Designing a nanobody against an ethyl tert-butyl ether degradation protein

The target is an ethyl tert-butyl ether degradation protein from Hyphomicrobiales, possibly a single domain of it: MYTRCAIFEGQITPGREDEFFKAVEERLLPLWKQMPHAEAVRVLRAVRHDPDAPPVAMMQEIDYPSLEAIDEALASPIRTQARAVTEDIVKMFTGRFYHIVYKRQAGS

The starting nanobody, numbered sequentially along its chain: QVQLVESGGGLVRTGGSLRLSCAASGSISDIRFAKWYRQAPGLQREWIATIFHSGKTKYASSVEGRFTGSRENEETVYLYLNNLEPEDTAVYYCEVFDLFTDEDYWGQGTQVTVSS

Folding the sequences together gives this model.
């Protein structure tokens, strides 16, 4: 079981945080739920940081059954659509976003 | 800078074969899949094949059984076109997804012309 995380390291334009998350929930979340093989989708809004932690505004998580399932999902037209919407939404954001794929080590 | 170059197109008779190649240049370390498309005159671009990092392949029904995709290495993929028909005449494009940059890259295309 794997989780592909998108990490939005940076800052949402001040005063537009609710607008940003509304756009994510209305425009991106439906696309992310349509990703092939996706088993769960989570959107997390950062509300508190350790003083020396990187400033992360949002983390998005999608659970997949395998690395091959992730590759198939990324090759789909849905990923292309989601990327285009993301590029529009991040006009309210200064920073970078990147992905980390985790293997879930539950019970270890 | 990443660039893709398709090659191997040309003129071939009905029933003939060609091998198209798609070669990446620059520093690409995380190509996870490559796709092949074609665009015939006056038509929309059509997906025809996907080659995954694992070696798994998928094909559009219009070419399945006649076309075979393969991965040569991390920088080069092939599309073998067999039993070509005039309807296969098109410009053939490849697209690769680089996981590191999270971007798609496209080549300029290679012309395939099938004569009767």
């Amino acid at each position: 079981m794997y989780t592909r995380c998108a990490i939005f390291e940076g800052q949402i334009t001040p005063g537009r945080e609710d607008e940003f998350f509304k756009a994510v929930e209305e425009r991106l979340l439906p696309l992310w739920k349509q990703m092939p093989h996706a088993e769960a989708v989570r959107v997390l809004r950062a509300v508190r940081h350790d003083p020396d932690a990187p400033p992360v505004a949002m983390m998005q998580e999608i659970d997949y059954p395998s690395l091959e399932a992730i590759d198939e999902a990324l090759a789909s037209p849905i990923r292309t659509q989601a990327r285009a919407v993301t590029e529009d939404i991040v006009k309210m954001f200064t920073g970078r976003f990147y992905h980390i794929v985790y293997k879930r080590q539950a019970g270890s | 800078q990443v660039q893709l170059v398709e090659s191997g197109g040309g003129l071939v008779r009905t029933g003939g074969s060609l091998r198209l190649s798609c070669a990446a240049s620059g520093s690409i370390s995380d190509i996870r899949f490559a796709k092949w498309y074609r665009q015939a005159p006056g038509l929309q671009r059509e997906w025809i094949a996907t080659i995954f990092h694992s070696g798994k392949t998928k094909y559009a029904s219009s070419v399945e059984g006649r076309f075979t995709g393969s991965r040569e290495n991390e920088e080069t993929v092939y599309l073998y076109l067999n039993n070509l028909e005039p309807e296969d005449t098109a410009v053939y494009y490849c697209e690769v997804f680089d996981l590191f940059t999270d971007e798609d890259y496209w080549g300029q295309g290679t012309q395939v012309t099938v004569s009767s």

Every structure and outcome described here is a model's prediction, and none is an experimental measurement.

1. The substitution K58M, in CDR2, is predicted to bind better than the starting design and becomes the running best. The binder's Lys58 forms a salt bridge with the target's Glu72, whereas methionine makes no lasting contact. Elsewhere, the binder's Arg32 gains a salt bridge with the target's Asp71, its Lys56 packs against Glu72, and its Asp104 replaces Glu103 as the partner of the target's Arg83. Since Lys56 already pairs with Glu72, Lys58 may be redundant, and the gain may come from these rearrangements.

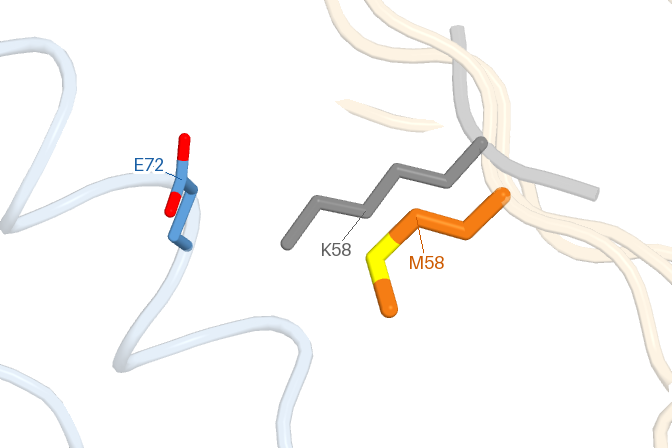
K58M beside the target's Glu72, with the old side chain in gray, the new one in orange and target residues in blue. Each close-up shows one of several predicted models, with close polar atoms joined by dashes; the text follows the consensus of the predictions, so the two can differ.

2. With I28D in CDR1 and F97E in CDR3, computed binding goes up, and both are carried forward. Position 28 has no stable contact before or after. Phe97 lies against the target's Leu74 and Arg79, while Glu97 forms salt bridges with its Arg79 and Arg83. The binder's Arg32 now packs on Leu74, close to the like charge of Arg79, and its Asp104 loses a salt bridge to Arg79. A carboxylate plausibly suits this basic patch, though the effects of the two substitutions cannot be separated.

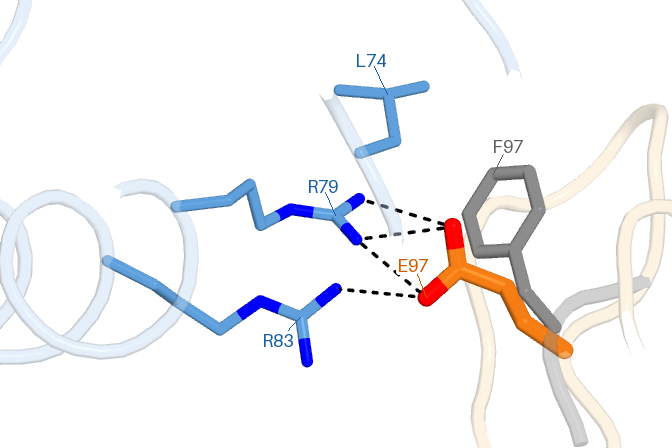
F97E with the target's Leu74, Arg79 and Arg83.

3. D102Y, in CDR3, ranks far worse than the running best and is dropped. Asp102 makes a salt bridge with the target's Arg4, a hydrogen bond to its His99 and a backbone hydrogen bond to its Arg83. With tyrosine, the binder has no reliable modelled placement. A bulky, neutral ring probably cannot replace a compact acid that links the target's strands to its helical surface.

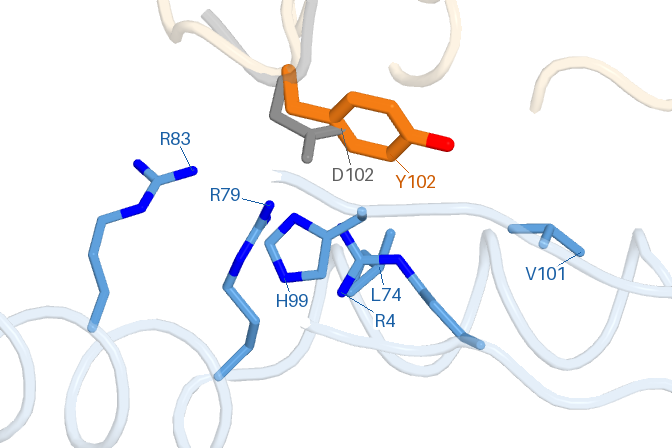
D102Y laid onto the earlier design's pose, among the target's Arg4, Leu74, Arg79, Arg83, His99 and Val101.

4. The CDR1 mutant K35S is expected to be a much weaker binder and is not kept. Lys35 packs against the target's Ala75 and hydrogen-bonds to its backbone. Serine is probably too short to do either, and the model no longer settles on a bound arrangement.

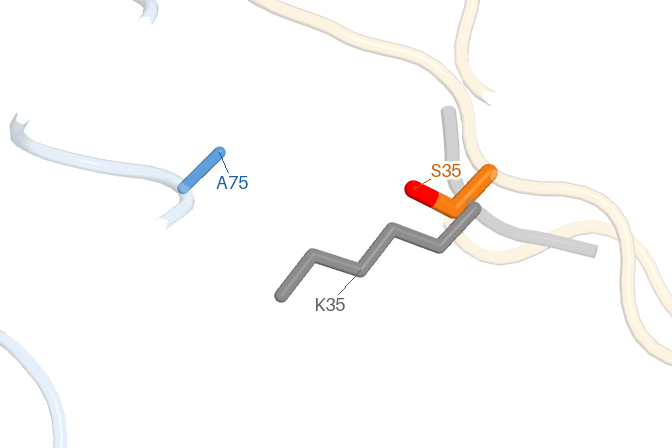
K35S near the target's Ala75.

5. D104N, in CDR3, ranks better and joins the running best. The salt bridge from Asp104 to the target's Arg83 becomes a hydrogen bond from Asn104. Because the binder's Glu97 also pairs with Arg83, a neutral amide may keep a useful contact while easing the crowding of negative charge.

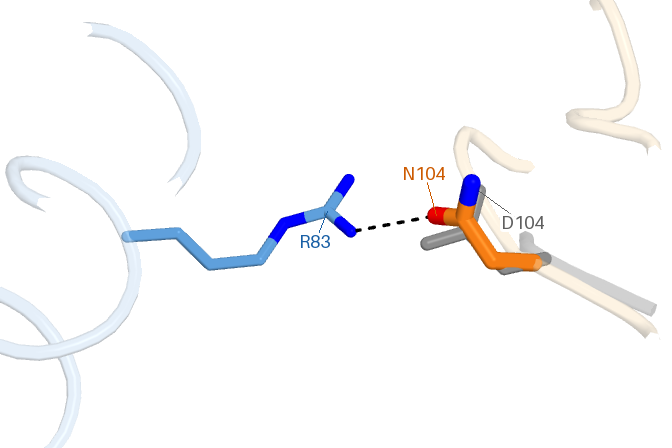
D104N beside the target's Arg83.

6. A mutant combining L99R and D102E, both in CDR3, is predicted to bind worse and is set aside. The binder's Leu99 only grazes the target's Asp71, and arginine finds no lasting partner there. Glu102 keeps the links to the target's Arg4 and Arg83 and adds a salt bridge with its Arg79, but loses the hydrogen bond to its His99. The binder's Arg32 is also no longer near the like charge of Arg4. The longer acid may fit less well, although either substitution could be responsible.

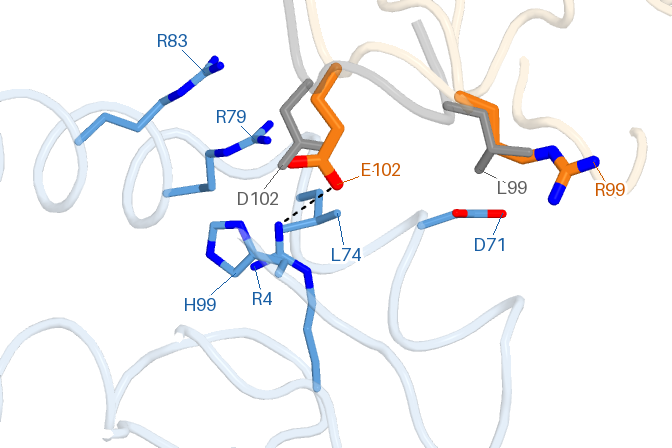
L99R and D102E with the target's Arg4, Asp71, Leu74, Arg79, Arg83 and His99.

7. On introducing F33K into CDR1, computed binding goes down sharply, so phenylalanine stays. Phe33 rests on the target's Leu74 and Ala75, a nonpolar patch on a helix. A flexible, charged lysine is probably a poor cover for this patch, and the mutant cannot be placed with confidence.

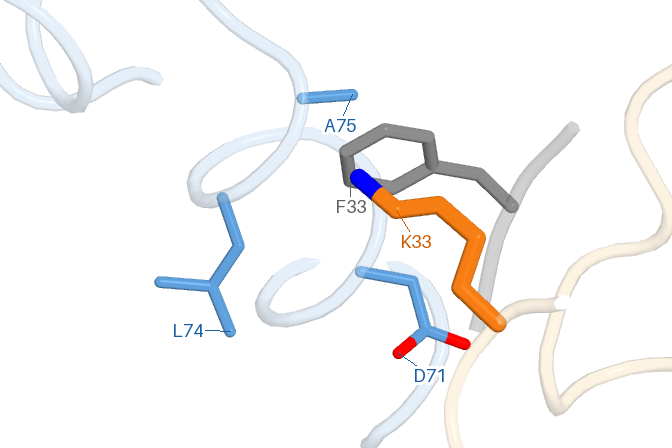
F33K with the target's Asp71, Leu74 and Ala75.

8. F52L in CDR2, together with L99F in CDR3, ranks far worse, and neither is retained. Phe52 spreads across the target's Asp71, Glu72 and Ala75, but leucine reaches only Glu72. Phe99 lacks even the marginal contact of Leu99 with Asp71, and the binder's Arg32 stops packing against that residue. Reduced coverage of the helix is a plausible cause, though the share of each substitution is unknown.

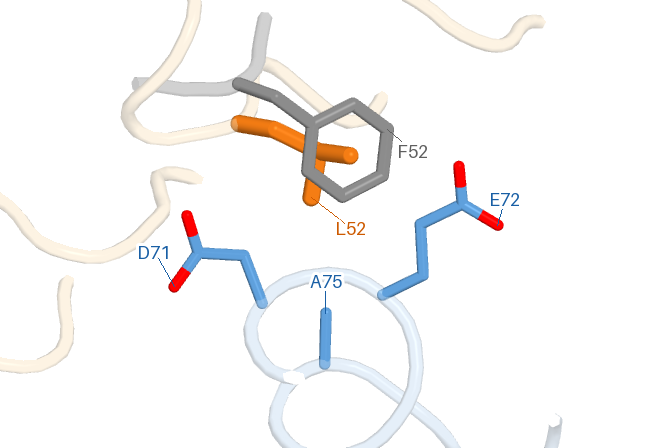
F52L against the target's Asp71, Glu72 and Ala75.

9. The CDR1 substitution R32L is predicted to bind much worse and is discarded. Arg32 forms a salt bridge with the target's Asp71 and packs on Asp71 and Leu74, despite lying near the target's positively charged Arg4 and Arg79. Leucine leaves the binder without a dependable pose. What arginine contributes apparently outweighs any repulsion from those neighbours.

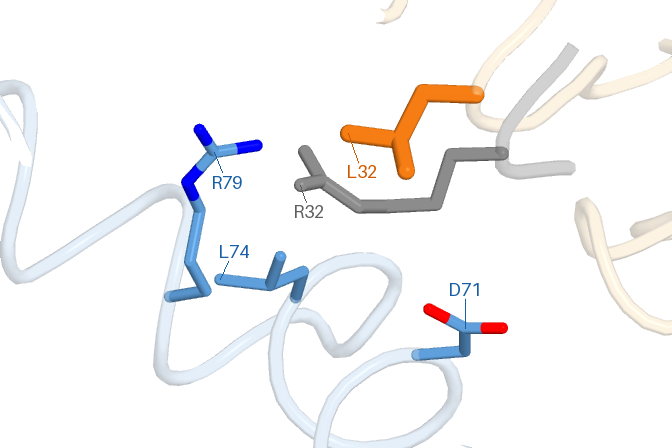
R32L with the target's Asp71, Leu74 and Arg79.

10. L99W gives what is expected to be a far weaker binder, and the running best stands. Tryptophan, like the leucine it replaces, only brushes the target's Asp71, so the contacts do not explain the loss. A larger side chain might disturb the shape of CDR3.

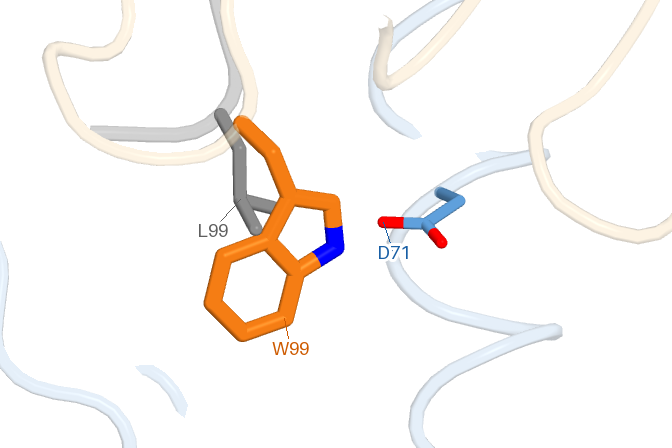
L99W near the target's Asp71.

11. F33M ranks far below the running best and is not adopted. Methionine is nonpolar and could in principle take over the packing of Phe33 on the target's Leu74 and Ala75, yet no convincing complex emerges. This suggests that the position needs the flat, rigid shape of a ring as well as hydrophobicity.

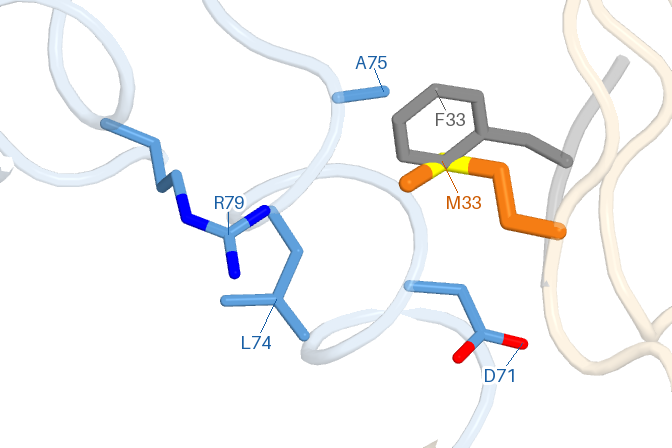
F33M with the target's Asp71, Leu74, Ala75 and Arg79.

12. With S29L in CDR1 and H53R in CDR2, computed binding goes up, and this mutant becomes the running best. Neither serine nor leucine at position 29 holds a contact with the target, and Arg53, like His53, only skims the target's Asp71. A positive charge near that acid could help, but the contacts neither account for the gain nor show which substitution supplies it.

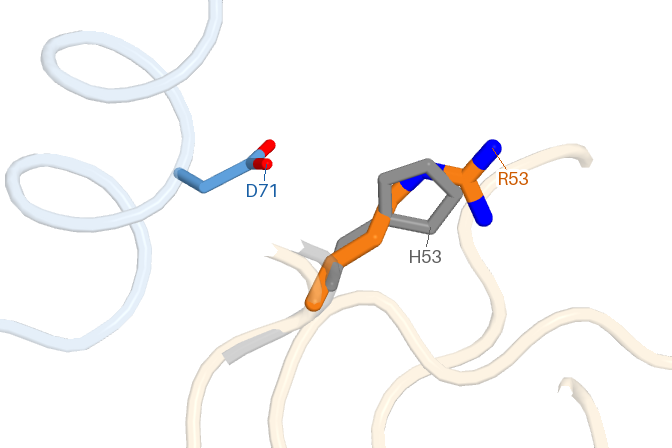
H53R near the target's Asp71.

13. The pair F33I and K56A is predicted to bind far worse and is dropped. It removes both the ring that covers the target's Leu74 and Ala75 and the CDR2 lysine that packs and forms a salt bridge with the target's Glu72. The binder's position becomes uncertain. Given the other substitutions at position 33, isoleucine alone might explain this, so the importance of Lys56 remains open.

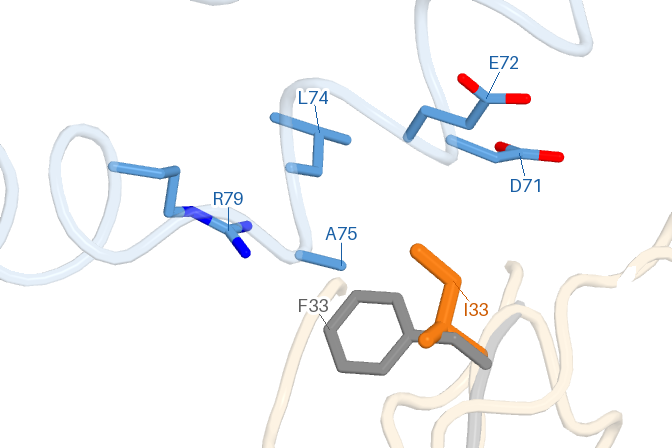
F33I laid onto the earlier design's pose, with the target's Asp71, Glu72, Leu74, Ala75 and Arg79.

14. K35I ranks worse, and lysine is retained. Ile35 keeps neither the packing on the target's Ala75 nor the hydrogen bond to its backbone. The loss is milder than with serine, perhaps because isoleucine preserves some bulk, but both results suggest a need for a long side chain with a donor at its tip.

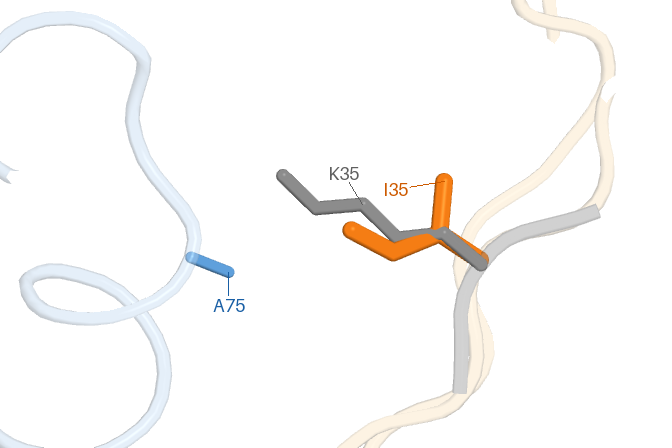
K35I near the target's Ala75.

15. F52P is expected to be a much weaker binder and is left behind. Proline cannot span the target's Asp71, Glu72 and Ala75 as phenylalanine does, and it may also distort the CDR2 backbone. The model finds no trustworthy way to dock the mutant.

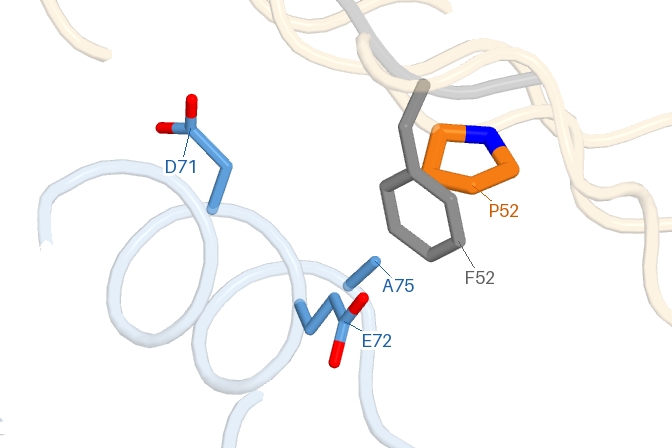
F52P with the target's Asp71, Glu72 and Ala75.

16. For F33L combined with N104H, computed binding goes down steeply, and neither is carried forward. The running best uses Phe33 to pack on the target's Leu74 and Ala75 and Asn104 to hydrogen-bond to its Arg83, whereas the mutant has no well-defined pose. The result fits a need for a ring at position 33, but histidine may also contribute.

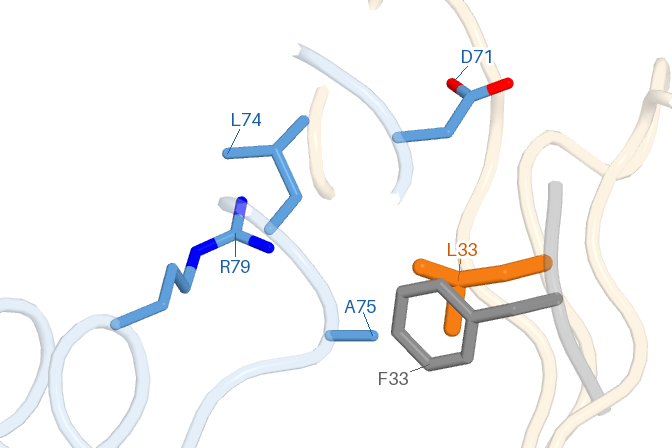
F33L with the target's Asp71, Leu74, Ala75 and Arg79.

17. A mutant carrying F33Y and K56R is predicted to bind worse and does not replace the running best. Arg56 preserves both the packing and the salt bridge with the target's Glu72. Tyr33 still lies on the target's Ala75 but loses its Leu74. Keeping a ring may be why a pose survives, while the added hydroxyl may shift that ring. An effect of Arg56 cannot be excluded.

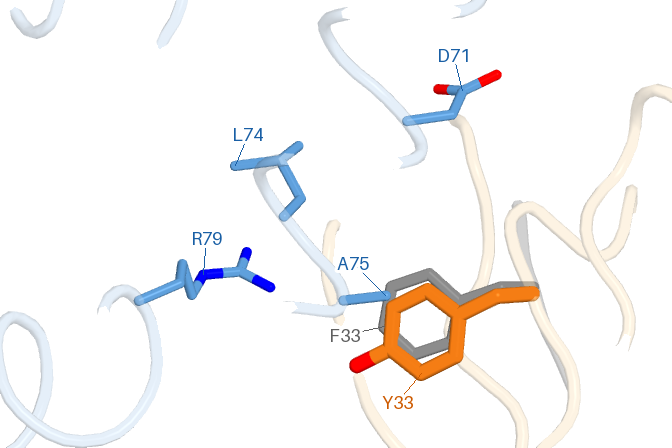
F33Y with the target's Asp71, Leu74, Ala75 and Arg79.

18. R32K ranks far worse and is not kept. Lysine preserves the positive charge, yet the model cannot place the binder reliably. Taken with R32L, this implies that neither charge nor a nonpolar chain is enough. The reach and flat guanidinium group of arginine probably let it pair with the target's Asp71 while also packing on its Leu74.

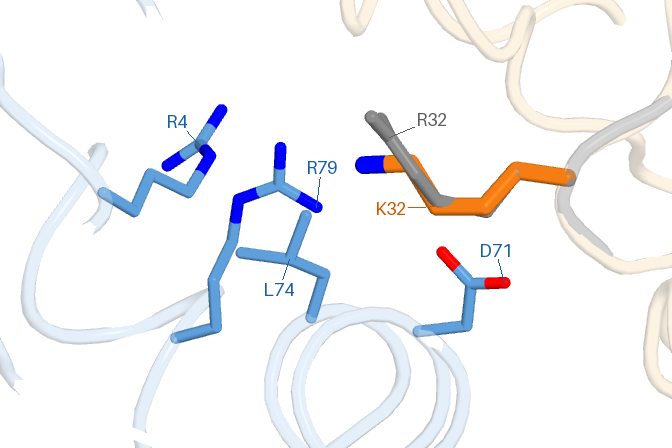
R32K laid onto the earlier design's pose, among the target's Arg4, Asp71, Leu74 and Arg79.

19. F33K, now made in the design containing S29L and H53R, is again predicted to bind far worse and is discarded. The packing of Phe33 on the target's Leu74 and Ala75 gives way to an unresolved pose, so those substitutions do not appear to compensate for losing the ring.

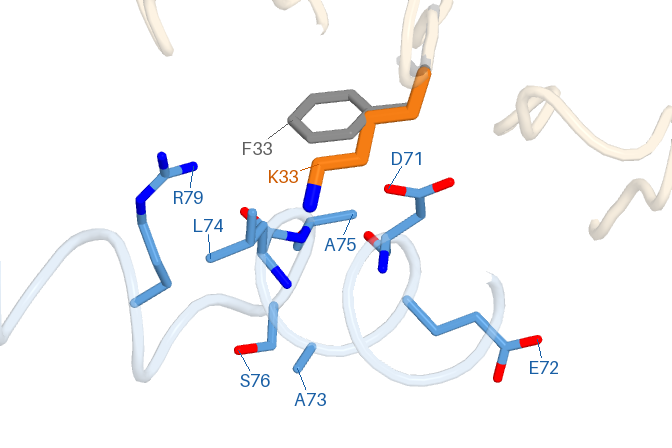
F33K laid onto the earlier design's pose, with the target's Asp71, Glu72, Ala73, Leu74, Ala75, Ser76 and Arg79.

The best design overall is mutant 12, which carries I28D, S29L, H53R, K58M, F97E and D104N. It ranks far better than the start, and its predicted interface is of moderate confidence.

Its sequence is: QVQLVESGGGLVRTGGSLRLSCAASGSDLDIRFAKWYRQAPGLQREWIATIFRSGKTMYASSVEGRFTGSRENEETVYLYLNNLEPEDTAVYYCEVEDLFTDENYWGQGTQVTVSS

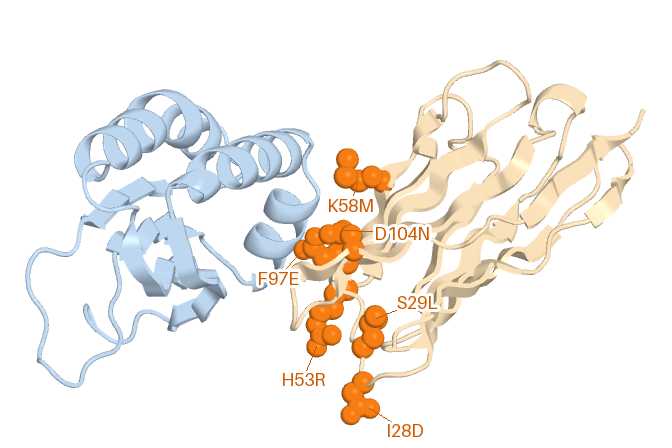
The final complex, with the target in pale blue, the binder in pale orange and the side chains that differ from the start as orange spheres.

The predictions favor a binder that covers the target's helical stretch from Asp71 to Ala75 with closely fitted side chains. These are phenylalanine at position 33 over Leu74 and Ala75, phenylalanine at 52 along Asp71, Glu72 and Ala75, arginine at 32 against Asp71 and Leu74, and lysine at 35 reaching the backbone of Ala75. A basic residue at binder position 56 pairs with the target's Glu72, and another at 58 appears unnecessary.

Facing the target's Arg4, Arg79 and Arg83, the predictions favor acidic and polar groups in CDR3. Glutamate at 97 meets Arg79 and Arg83, aspartate at 102 meets Arg4 and the target's His99, and a neutral asparagine at 104 serves Arg83 better than a further acid. The changes to avoid are losing the ring at binder position 33 or 52, shortening the side chain at 35, putting a bulky neutral residue at 102 and enlarging the binder's Leu99. Even a seemingly conservative exchange, lysine for the binder's Arg32, carries a large predicted cost.